User: A tryptophan stands out on one strand of my target site, among glutamates and a methionine. The protein is an NlpE N-terminal domain-containing protein from Thiomicrorhabdus, and the binder is a nanobody.

Target: MKKLLLSLAVLPMIFSQAISAKEVSLKFTNLKGMSCYSTAPVGCNSDKVADTKATYFRDAKGNEKLLYQSMEYEAFPSPAEGSASFAAVESNSDKGWAVMELITLDLVNKKVSIVGARSNSIYSKPVYQLFGDIEPVM

Starting nanobody: QVQLQESGGGLVQAGGSLRLSCAASGNIDIIGSMGWYRQAPGKEREFVAAIVSSGSTYYADSVKGRFTISRDNAKNTVYLQMNSLKPEDTAVYYCASGNNDYWGQGTQVTVSS

Backbone model:
Amino acid sequence: MKKLLLSLAVLPMIFSQAISAKEVSLKFTNLKGMSCYSTAPVGCNSDKVADTKATYFRDAKGNEKLLYQSMEYEAFPSPAEGSASFAAVESNSDKGWAVMELITLDLVNKKVSIVGARSNSIYSKPVYQLFGDIEPVM
Amino acid sequence: QVQLQESGGGLVQAGGSLRLSCAASGNIDIIGSMGWYRQAPGKEREFVAAIVSSGSTYYADSVKGRFTISRDNAKNTVYLQMNSLKPEDTAVYYCASGNNDYWGQGTQVTVSS
């Protein structure tokens, strides 16, 4: 199957070898999990996120990146074949907020996990984890 | 309380231009990642453009070269300059904070042929 042959143990190398960096579109589906709160009430609730696209690409300097929900994530070296990991950190010390989010792709099993934290946000998701599926686009 | 408010939509003839604004207040800061999305009747909401915390910009293929996202940190405002508008650009345009935690109410853009 061509999708398995374009598989995941070589995905970072394929992108590295593809000068001019063809963009690869992925769709994250069935994203659900838990969001946990540190204030009234302390605890966790189930959470669900709408299906959306993510785009893998290489920037002008050749760095591998993921664009997801209008955020840019930097790639980290993958310790396991068939996996890819990305992280984003955004903060503003004057407004007193920070966001940290890790996205891990299991390209063999077509699974995505998203783990994140927000500090000092009055918004309802100070710590969260989501799991879902990866579908190719195209 | 956190708010995003779009403005600048309207009716324009094909080939024309519009500039959308998204003013952020509360704990939302445009120095972080911000994006524009649009939804036409009967269609799914789609990505249009993003400006990330590093200042890099990204565009959907359908608008690349015609639309420009920018920000004014002093005004806590993100802009979408839309040039060479086509009837298929007709939609409600939404701005969103990064990670899509906060959304504006949307502004209608209608491009007549």

Reply: Every structure and binding outcome here is a computational prediction, with no assay behind it. Numbering runs sequentially along each chain, without an antibody scheme.

User: What does S33T do in CDR1?

Reply: Predicted affinity falls. Binder S33 rests against target M71 and hydrogen-bonds to target E90 through both backbone and side chain. The mutant has no reliable pose, so crowding by threonine's extra methyl is only an inference.

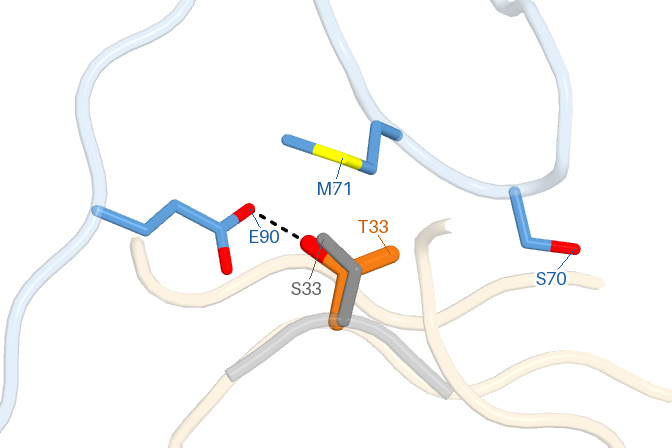
S33T beside target S70, M71 and E90, with the old side chain gray, the new one orange and target residues blue. These views use one predicted model apiece and draw its polar contacts as dashes; the text counts only contacts that most of the models share.

User: And S33Y/Y58Q?

Reply: The pair ranks lower and cannot be placed with confidence. It enlarges the serine and removes a CDR2 ring that lies against target F57, L67 and E72. Either substitution could be responsible.

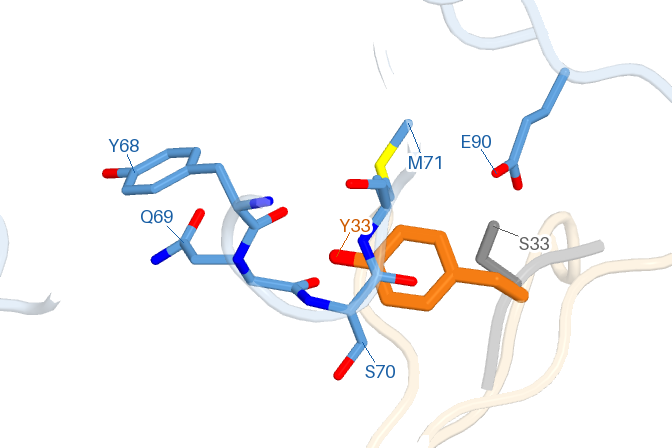
S33Y laid onto the earlier pose, with target Y68, Q69, S70, M71 and E90.

User: What about Y58D alone?

Reply: It is computed to be unfavorable. The pose is uncertain, but aspartate probably sacrifices the ring's packing and its hydrogen bond to target E72, while bringing a like charge toward that glutamate.

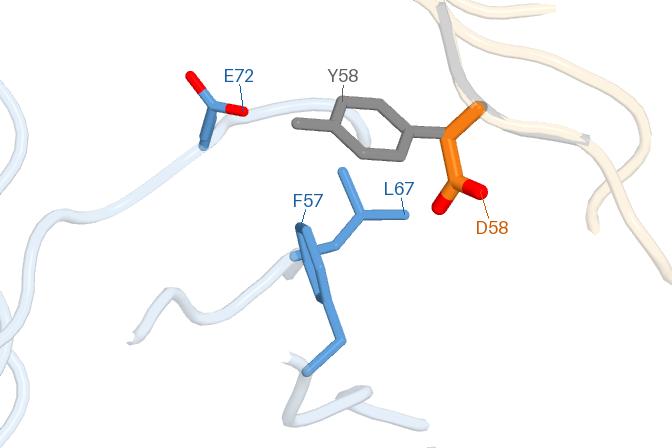
Y58D laid onto the earlier pose, with target F57, L67 and E72.

User: How does S53F fare in CDR2?

Reply: It ranks about the same, so the starting design remains the baseline. Serine touches target E90, and phenylalanine also reaches target S91 and W97. Extra packing alone seems insufficient here.

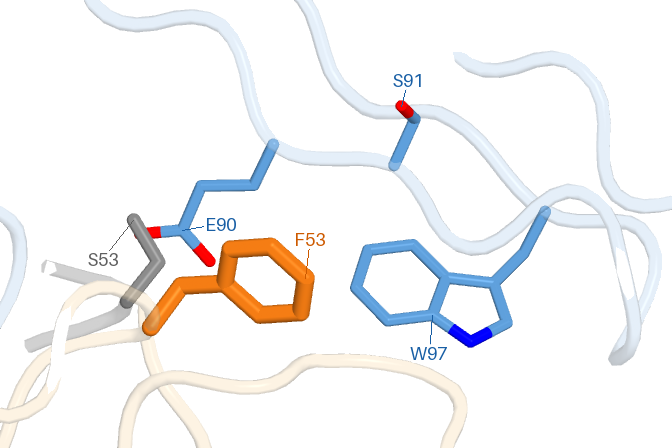
S53F with target E90, S91 and W97.

User: And D29T/G35S in CDR1?

Reply: This mutant ranks worse. Binder D29 hydrogen-bonds to target N92 and leans on target K95 and W97, while binder G35 just grazes target S70. With both changed and no dependable pose, the cause stays open.

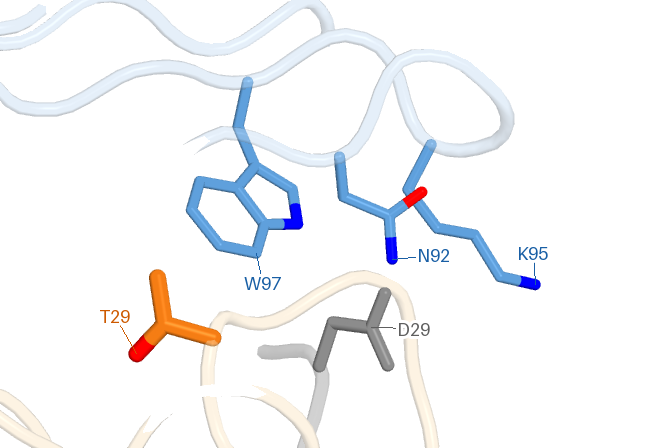
D29T with target N92, K95 and W97.

User: What does G35N do by itself?

Reply: Predicted affinity falls, and the pose is unresolved. Glycine's faint contact with target S70 may not mean there is room for a side chain.

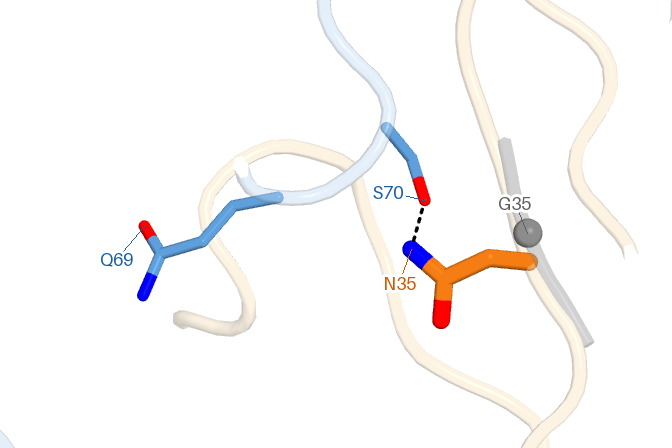
G35N with target Q69 and S70.

User: How about Y102F in CDR3?

Reply: It ranks higher and becomes the baseline. Both rings sit against target Y123, so the contacts do not explain the gain. Perhaps the hydroxyl is a burden without a partner on the target.

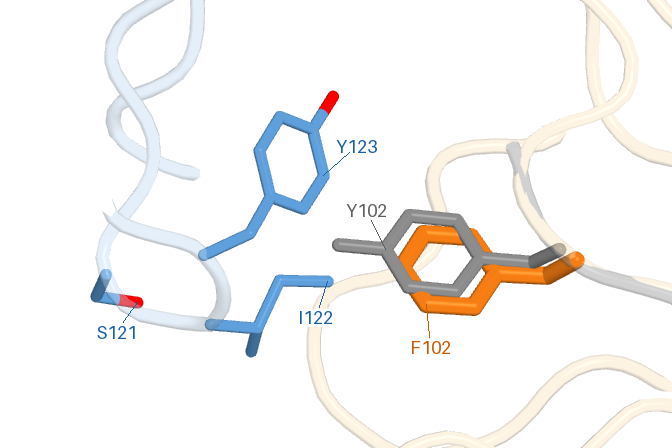
Y102F with target S121, I122 and Y123.

User: And D101E next door?

Reply: Predicted affinity is essentially unchanged, and the baseline keeps aspartate. The longer side chain exchanges a salt bridge with target R118 for a hydrogen bond to target S124, apparently an even trade.

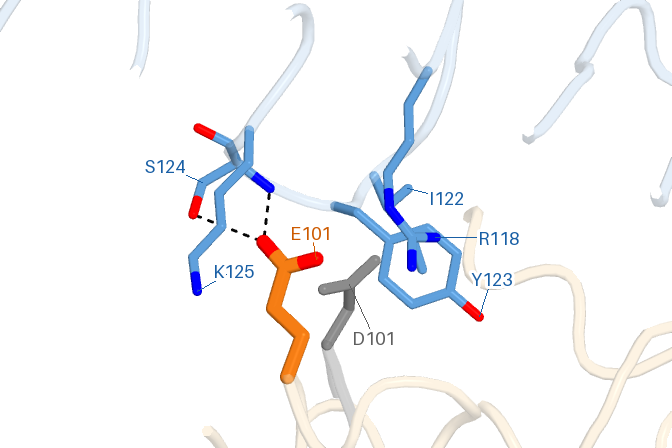
D101E with target R118, I122, Y123, S124 and K125.

User: What happens with G98L in CDR3?

Reply: It ranks far worse. Binder G98 brushes target Q69, S70 and M71. No trustworthy pose emerges with leucine, which may crowd that stretch or distort the binder's loop.

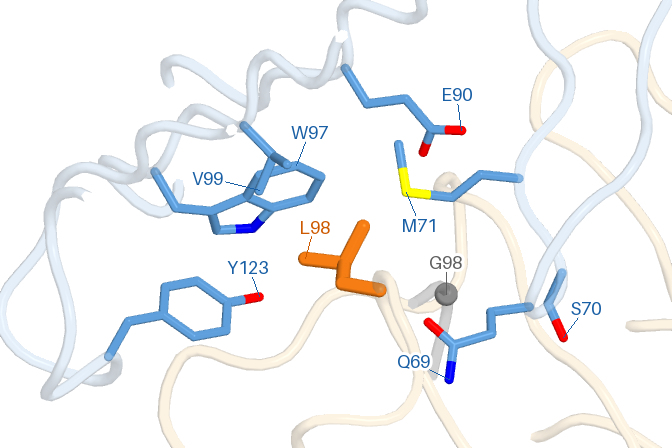
G98L with target Q69, S70, M71, E90, W97, V99 and Y123.

User: And G98I?

Reply: That is computed to be unfavorable, again without a reliable pose. Together, these mutants suggest that the position needs glycine's small size or backbone freedom.

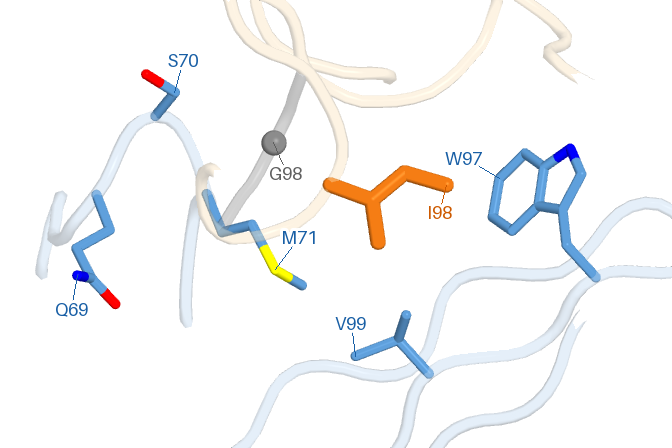
G98I with target Q69, S70, M71, W97 and V99.

User: What does S53Y do?

Reply: Predicted affinity rises sharply, and S53Y joins Y102F in the baseline. Tyrosine retains serine's contact with target E90, lies against target S91 and hydrogen-bonds to its backbone. Elsewhere, binder S54 gains a hydrogen bond to target E72, and binder D101 gains contact with target Y123. Since phenylalanine makes little difference on the earlier baseline, the hydroxyl probably matters, anchoring the ring to the target strand.

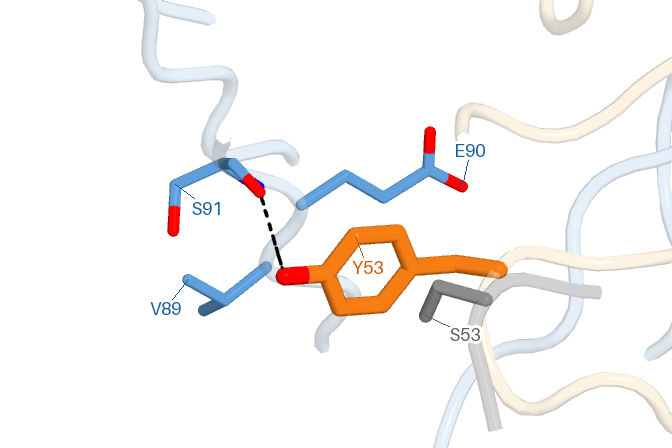
S53Y with target V89, E90 and S91.

User: How does G35P fare?

Reply: It ranks far lower, with no dependable placement near target S70. Proline restricts the backbone and removes its amide hydrogen, which could disturb the nanobody's fold where serine and asparagine also seem unwelcome.

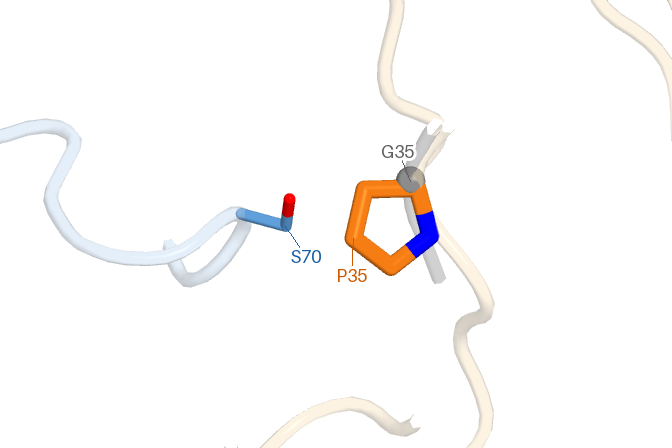
G35P laid onto the earlier pose, with target S70.

User: And N99I in CDR3?

Reply: Predicted affinity falls steeply. Isoleucine preserves the packing against target M71 and R118, but loses asparagine's hydrogen bonds to target E101 and Y128, along with the backbone-to-backbone bond to target Q69. Its branched, nonpolar side chain may push the loop out of position in these polar surroundings.

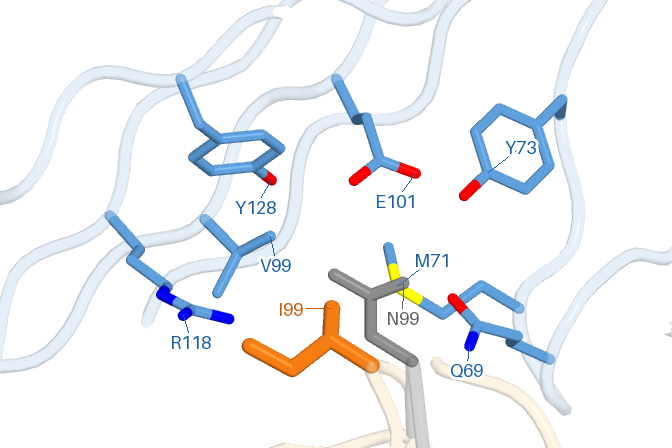
N99I with target Q69, M71, Y73, V99, E101, R118 and Y128.

User: What about Y53R?

Reply: The mutant ranks lower, so tyrosine stays. Arginine still bonds to the backbone of target S91 but gives up the packing there and on target E90. Binder V52 loses contact with target M71, and binder S54 loses its bond to target E72. New contacts, from binder D29 to target N92 and binder S33 to the target S70 backbone, evidently do not compensate. The position seems to need ring and hydrogen bond together.

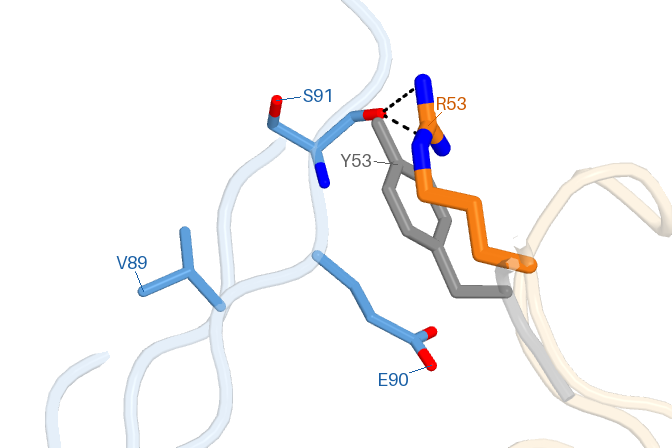
Y53R with target V89, E90 and S91.

User: And I31T/N99G?

Reply: The pair is computed to be favorable and enters the baseline. In CDR1, threonine replaces isoleucine's contact with target W97 by a hydrogen bond to target N92. In CDR3, glycine sheds asparagine's side-chain contacts but, unlike isoleucine, keeps the backbone bond to target Q69, suggesting that this bond matters more. Binder Y37 also gains a bond to the target S70 backbone, while binder D29 leaves target K95. Neither substitution can be credited alone.

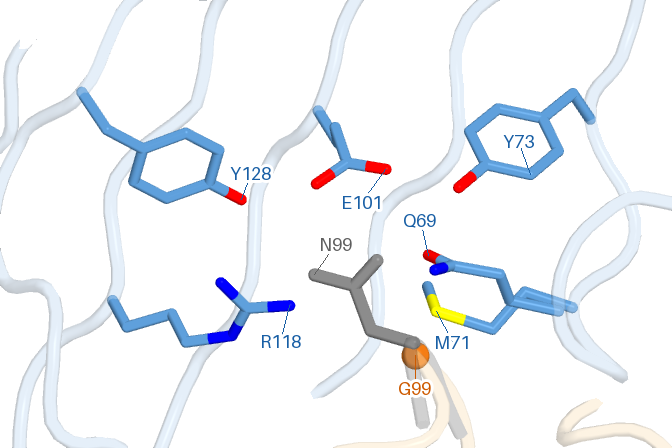
N99G with target Q69, M71, Y73, E101, R118 and Y128.

User: Which design ranks best overall?

Reply: I31T/S53Y/N99G/Y102F ranks far better than the start, and its interface is predicted with confidence.

Final nanobody: QVQLQESGGGLVQAGGSLRLSCAASGNIDITGSMGWYRQAPGKEREFVAAIVYSGSTYYADSVKGRFTISRDNAKNTVYLQMNSLKPEDTAVYYCASGGNDFWGQGTQVTVSS

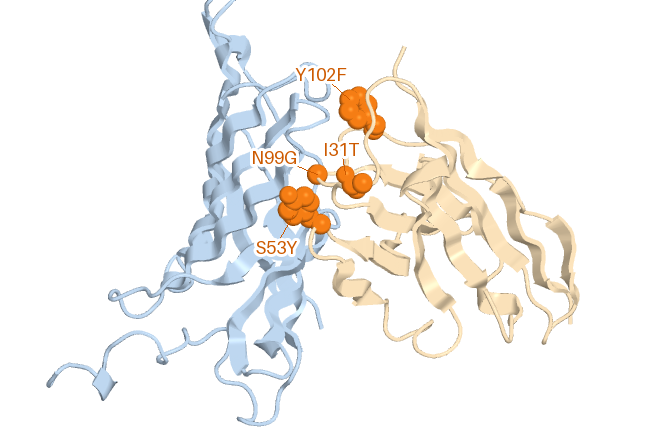
The final complex, with the target pale blue, the binder pale orange and side chains that differ from the start as orange spheres.

User: What does this target want from a binder?

Reply: The predictions favor rings that both pack and hydrogen-bond in CDR2: Y53 against target E90 and S91, and Y58 against target F57, L67 and E72. In CDR1 they favor compact polar residues, with D29 and T31 meeting target N92, D29 also meeting target W97, and S33 bonding to target E90. Framework Y37 and F47 engage target S70 and L67.

In CDR3, the favored design has a backbone bond from position 99 to target Q69, an acid at 101 near target R118, and phenylalanine at 102, now against target I122. The predictions argue against replacing binder G35 or G98, enlarging S33, removing the ring at 53 or 58, or putting isoleucine at 99.